Designing a minibinder for an elongation factor EFG domain-containing protein

The surface this binder covers is a patchwork of helices and loops, with aromatic and aliphatic side chains set among charged ones. It belongs to an elongation factor EFG domain-containing protein from Pseudomonadota. All structures and binding effects described here come from computation, and none has been measured.

Target sequence: MSVHVLEQLVRKRGLDIQTSFAAEAAKQLGPGSAVVSETSPRGLRLLAETERQLAETVTTLRRCYPDLLDVGELRIRYRDDPEPAEPIMCVVIDAQQSHLALLRANLLQRRAVLRDCEVRDGAAAPGRVLLCALVPLSELLGYDVELAFLCGGDASLDMRFSHYAPLHGGGPDGAA

The starting binder has 63 residues and meets the target with two helices: SSEDDIKELAAELREIREEFRKNYDEAVELAKKGDKDALEKFIKNHDEIRKKQKEILRKYAKR

Structure prediction before any mutation:
């Protein structure tokens, strides 16, 4: 079962009570969706492992409700028991080797713990590298868009939940 | 040129990364001192920095 570390509230404009809208909108997610929903009088709360999953779901909902949706801010689901903890993501970037130095520097600015780089220099993927890292989720919001600008749309990014680490005191088990 | 735009974007994003890091460092210091609001303050400040990040990305999306 995936861990849902992100949430986003979706409401229909002009309604005080959102229960009927939320129930109807939830039906649009489909049975195989990685995004889970919760209906309430406040709206449709979307829960997901990644920002991309939420964005894709919001795009689907916008097609179903053109110009009708009020999409809330994306929120990270922190822990605070027994102490503040943040979600850490396992990130894999596939990019041209020419971007490696830029990407390493960028990830280090994001409190990353870098892992070994794999060179995939074959006929099917000449000059490609796979860069792996553990990165706090708070440092990854908007990274898809940022990466597209910085790497000319050449890089691909995968991420998945790894673990929660204490906000303070990320030892090798907590951060690595 | 598009190369100059990418360099300018990278510089602005680096400055934003520094703000995110300062916020994290402050939250760690508050948590070490037992400030029970450390996480709440971290989240609030993080949201404000995110607004700046979004504006920078929107500016360059129009170029």
């Amino acid at each position: 079962m995936s861990v849902h570390v992100l949430e986003q509230l979706v409401r229909k404009r002009g309604l005080d009570i959102q229960t009927s809208f939320a129930a109807e909108a939830a039906k649009q997610l489909g049975p195989g969706s990685a995004v889970v929903s919760e209906t309430s009088p406040r709206g449709l709360r979307l829960l997901a492992e990644t920002e991309r999953q939420l964005a894709e779901t919001v795009t689907t909902l916008r097609r179903c409700y053109p110009d009708l949706l009020d999409v809330g801010e994306l929120r990270i689901r922190y822990r605070d028991d027994p102490e503040p903890a943040e979600p850490i993501m396992c990130v894999v970037i596939d990019a041209q080797q020419s971007h490696l130095a830029l990407l390493r520097a960028n990830l280090l600015q994001r409190r990353a713990v870098l892992r070994d780089c794999e060179v995939r220099d074959g006929a099917a993927a000449p000059g490609r590298v796979l860069l792996c890292a553990l990165v706090p989720l708070s440092e990854l919001l908007g990274y898809d868009v940022e990466l597209a600008f910085l790497c000319g749309g050449d890089a691909s990014l995968d991420m998945r939940f790894s673990h929660y680490a204490p906000l303070h005191g990320g030892g090798p088990d907590g951060a690595a | 040129s598009s190369e100059d735009d990418i360099k300018e974007l990278a510089a602005e994003l680096r400055e934003i990364r520094e703000e995110f890091r300062k916020n994290y460092d402050e939250a760690v210091e508050l948590a070490k001192k037992g400030d029970k609001d450390a996480l709440e303050k971290f989240i609030k400040n993080h949201d404000e920095i995110r607004k700046k990040q979004k504006e920078i990305l929107r500016k360059y999306a129009k170029r």

Each candidate is compared with the parent sequence, the best design up to that point. Mutations always refer to the binder.

What does D47T do, given that D47 in the second helix forms a salt bridge with target R75?

Prediction: Affinity is expected to fall sharply. T47 makes no lasting contact with the target, probably because a short, neutral side chain cannot replace a carboxylate as the arginine's partner.

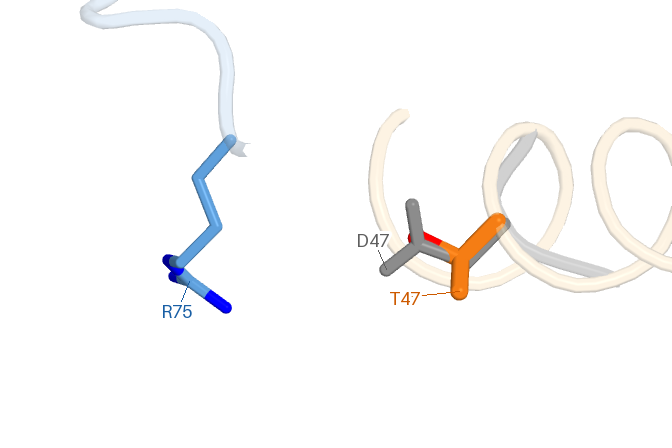
D47T is shown with target R75, the old side chain in gray, the new one in orange and the target in blue. Dashes in these pictures mark polar contacts in a single prediction; the discussion ignores those that don't recur across predictions.

How does I6V+A61G fare, when both positions, near opposite ends of the binder chain, only graze target F149?

Prediction: It scores level with the parent sequence, which stays in place. V6 and G61 still just brush F149, so the lost carbons likely contribute little.

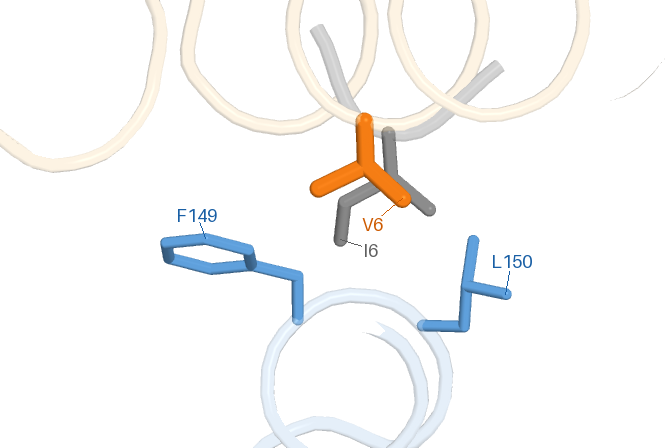
I6V is shown with target F149 and L150.

What about Y24L+R50K? Y24 in the first helix rests against target R111 and L167 and hydrogen bonds to the L167 backbone, while R50 in the second lies against target L141.

Prediction: The pair is predicted to destabilize the complex severely, and no reliable binding mode emerges. Leucine lacks tyrosine's ring and hydroxyl, and lysine lacks arginine's flat guanidinium group. Either loss could be responsible.

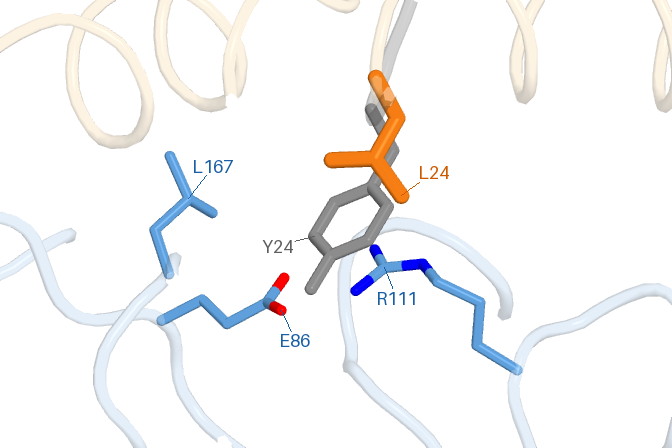
Y24L, overlaid on the parent's pose, is shown with target E86, R111 and L167.

What happens with F42Y, where the second helix sets a phenyl ring against target Y78 and L167?

Prediction: The mutation is expected to enhance affinity, and this candidate becomes the parent sequence. Y42 keeps the ring contacts and adds hydrogen bonds to target R111 and S138. The site apparently suits an aromatic ring with a polar tip.

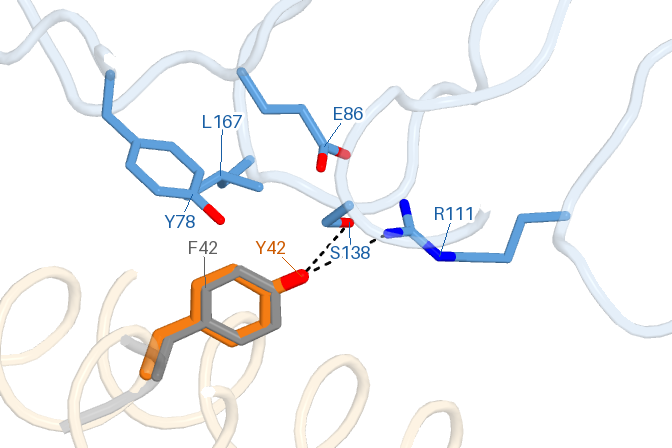
F42Y is shown with target Y78, E86, R111, S138 and L167.

Does I56L matter, at a second-helix position with no persistent contact to the target?

Prediction: Computed affinity is essentially unchanged, and the mutation is not kept. L56 also stays clear of the target, as might be expected when one aliphatic isomer replaces another.

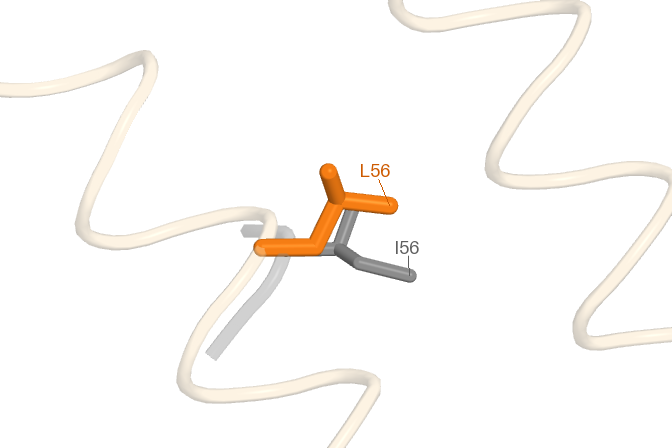
I56L is shown, with no target residue near enough to draw.

What follows from K32P+Y60H? K32 in the first helix lightly touches target H168, and Y60 in the second skims target F149.

Prediction: This candidate scores far below the parent sequence. P32 loses touch with H168, H60 still skims F149, and binder R17 no longer rests against target Q109. Proline may distort the first helix, though its effect cannot be separated from the histidine's.

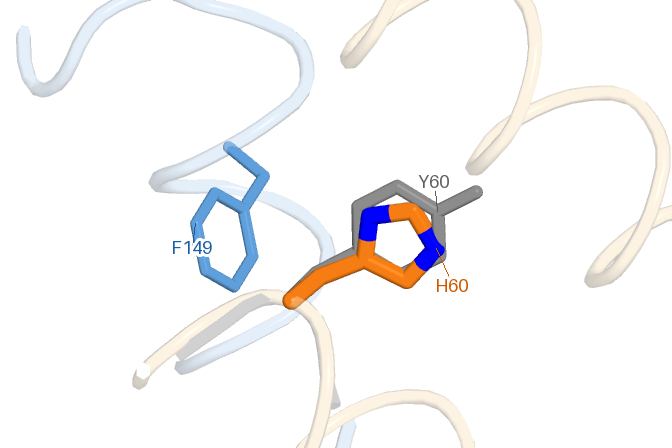
Y60H is shown with target F149.

What is the effect of L13A, which shortens a first-helix leucine lying against target E146?

Prediction: It performs about as well as the parent sequence in silico and is not adopted. A13 no longer reaches the target, and binder L9 loses target F149, while binder L57 gains contact with target G142. This end of the interface seems able to rearrange at little cost.

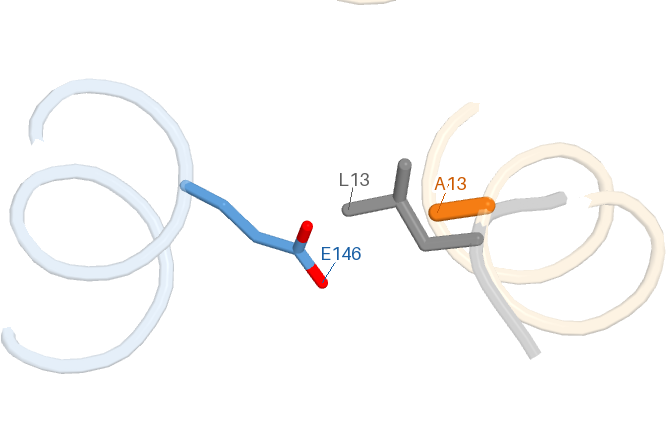
L13A is shown with target E146.

How does R17Q compare? R17 in the first helix lies along target Q109 and R110, close to the latter's positive charge, and forms a salt bridge with target E139.

Prediction: Predicted affinity decreases steeply. Q17 keeps the packing and hydrogen bonds to E139, but the salt bridge is gone, and binder Q53 and L57 lose their contacts with target E146. Charge pairing with E139 appears to outweigh any repulsion from R110.

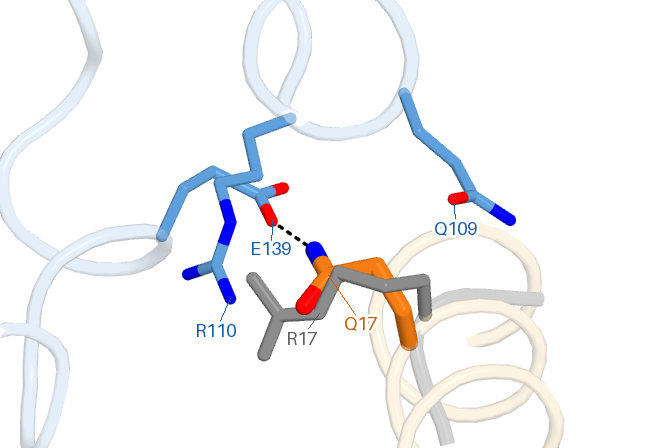
R17Q is shown with target Q109, R110 and E139.

What does I43F do, where an isoleucine of the second helix leans on target Y78?

Prediction: It is expected to reduce affinity greatly, and the binder finds no well-defined position. A rigid phenyl ring may be too bulky for the space beside Y78.

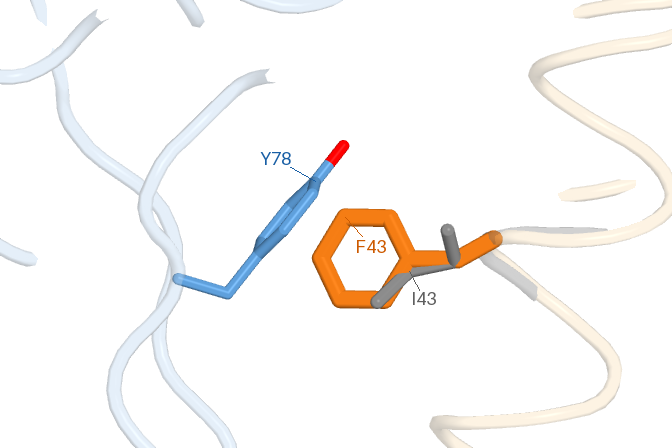
I43F, overlaid on the parent's pose, is shown with target Y78.

How does F20W+L39Y turn out? F20 in the first helix just reaches target E139, and L39 in the second nestles against target Y78, D80 and P84.

Prediction: The candidate underperforms by a wide margin in silico, with no dependable docked arrangement. Both mutations add bulk, so crowding is plausible, but it cannot be assigned to either one.

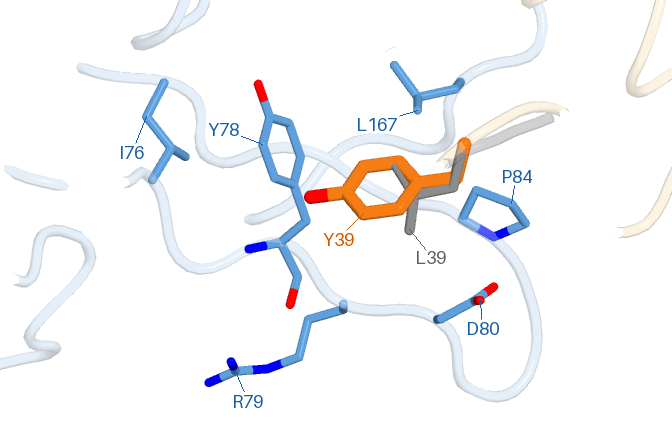
L39Y, overlaid on the parent's pose, is shown with target I76, Y78, R79, D80, P84 and L167.

What comes of Q53N, given that Q53 in the second helix hydrogen bonds to target E146 and the backbone of target L141?

Prediction: Modelled affinity holds about steady, and the parent sequence stands. The shorter amide keeps the bond to E146 but not to L141, and binder R50 loses a salt bridge with target E51. Neither lost interaction seems essential.

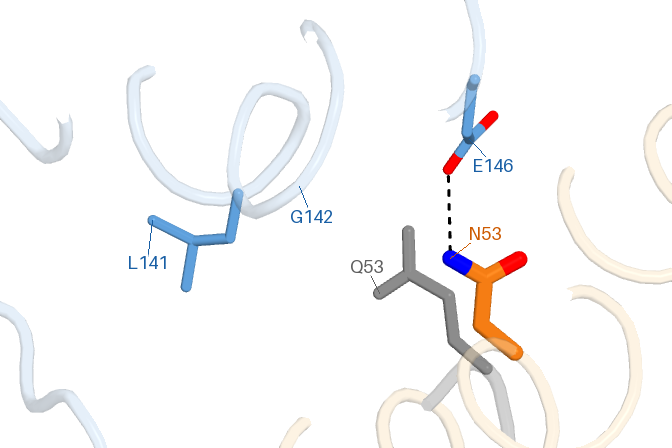
Q53N is shown with target L141, G142 and E146.

What about A31E+L39V? A31 in the first helix has no regular target contact, whereas L39 sits against target Y78, D80 and P84.

Prediction: The pair scores on a par with the parent sequence and is not carried forward. E31 reaches target H168, while V39 keeps P84 and trades Y78 and D80 for target L167. Both mutations may be neutral, or a gain may offset a loss.

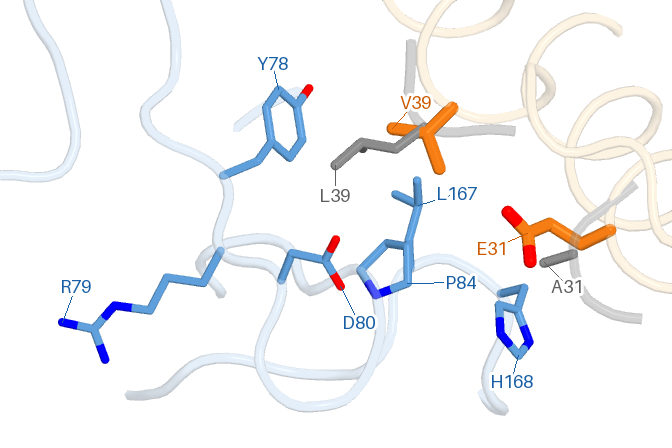
L39V and A31E are shown with target Y78, R79, D80, P84, L167 and H168.

How does I6M+R17P fare? I6 brushes target F149 and L150, and R17 lies along target Q109 and R110 while pairing with E139.

Prediction: A large loss of affinity is predicted, and the placement of the binder becomes uncertain. Proline removes the charge and tends to break helices, making it the likelier cause, although I6M is not tested alone.

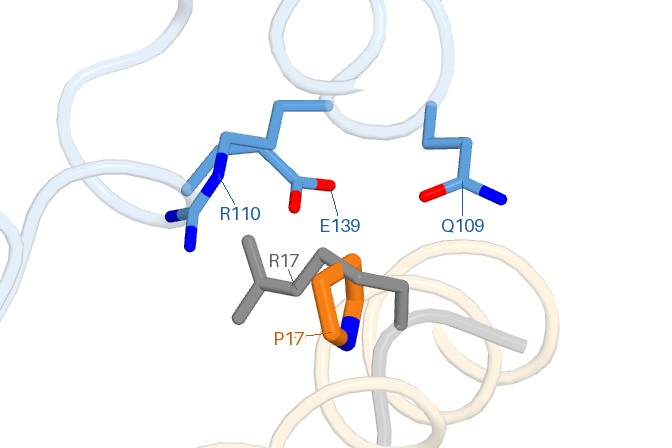
R17P is shown with target Q109, R110 and E139.

What happens with V28W, where a first-helix valine meets the target loop at H168 and G169?

Prediction: It is predicted to destabilize the complex considerably. W28 still touches H168 but not G169, and binder Y42 loses its hydrogen bond to target R111. The large indole may disturb the fit of neighboring side chains.

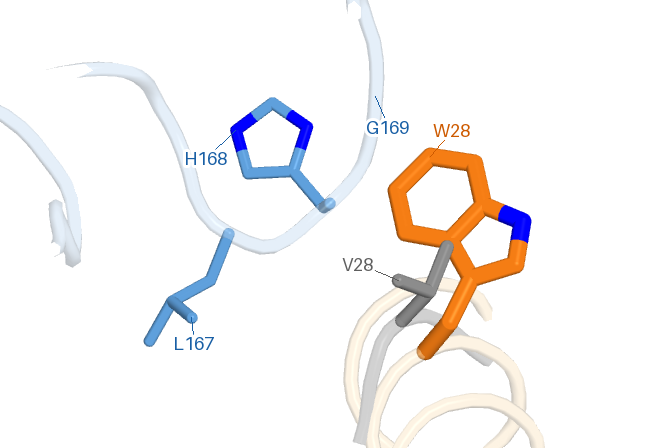
V28W is shown with target L167, H168 and G169.

What does R17E do, reversing the charge that sits near target Q109 and R110 and pairs with target E139?

Prediction: It scores far below the parent sequence and yields no trustworthy model of the complex. Glutamate could in principle pair with R110, but losing the salt bridge and facing E139 with a like charge probably matter more.

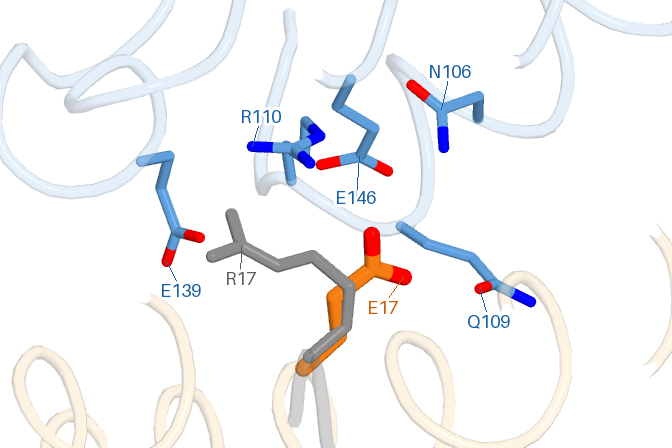
R17E is shown with target N106, Q109, R110, E139 and E146.

What is the result of A31I+Q53E? A31 makes no consistent target contact, and Q53 hydrogen bonds to target E146 and the L141 backbone.

Prediction: Predicted affinity increases, and both mutations pass into the parent sequence. I31 fits against target P84, L167 and H168. E53 loses the hydrogen bonds and sits near the like charge of E146, while binder R50 and L57 lose contact with target E51 and E146, respectively. The new hydrophobic packing could explain the gain, but neither mutation is isolated, and the contacts suggest no benefit from E53.

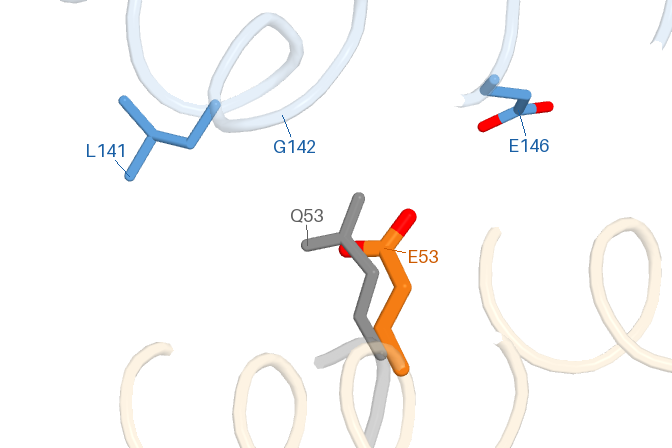
Q53E is shown with target L141, G142 and E146.

How does R17W+L39A compare? R17 lies by target Q109 and R110 and pairs with E139, and L39 contacts target Y78, D80 and P84.

Prediction: The pair is expected to reduce affinity drastically, and no convincing bound structure is found. Tryptophan cannot form the salt bridge, and alanine removes most of the leucine's packing surface, so both may contribute.

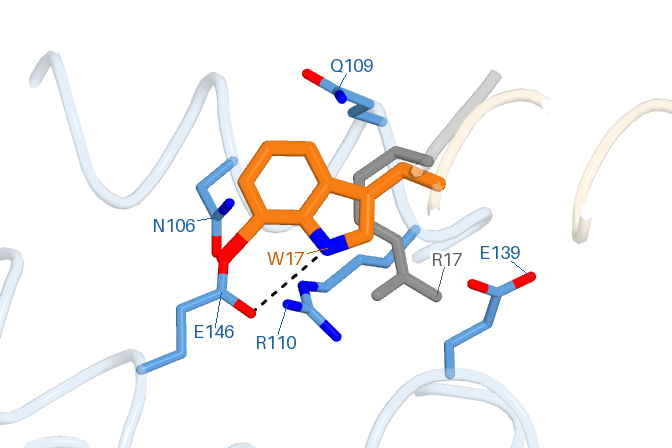
R17W is shown with target N106, Q109, R110, E139 and E146.

The best design overall carries A31I+F42Y+Q53E. It scores far above the starting binder, and its interface is predicted with confidence.

Final sequence: SSEDDIKELAAELREIREEFRKNYDEAVELIKKGDKDALEKYIKNHDEIRKKEKEILRKYAKR

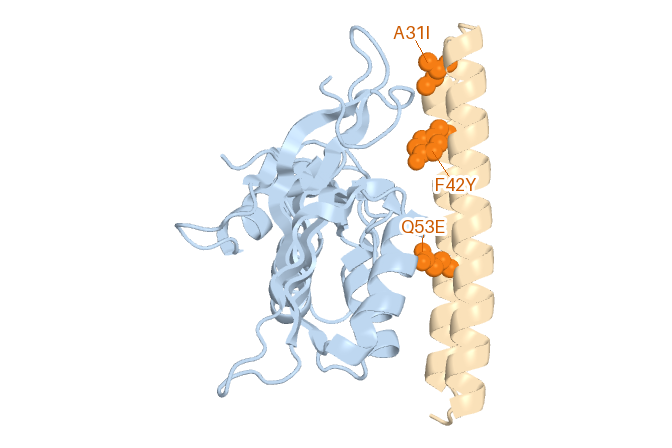
The final complex is shown with the target in pale blue, the binder in pale orange and the side chains that differ from the start as orange spheres.

What, then, does this target want from a binder? The predictions favor arginine at binder position 17, paired with target E139, and aspartate at 47, paired with target R75. They favor tyrosine at 42, whose ring meets target Y78 and L167 while its hydroxyl reaches R111 and S138. Around the same target loops they favor modest aliphatic side chains: valine at 28, isoleucine at 43 and, on evidence from paired mutations, isoleucine at 31 and leucine or valine at 39. Binder Y24 and R50 are best retained, though they are only tested together.

Binder positions 6, 13, 53, 56 and 61 look more tolerant of the changes tried. The predictions argue against removing the charge at 17 or 47, against large aromatic rings at 28 or 43 and, less certainly, against added bulk at 20 or 39 and proline in the first helix.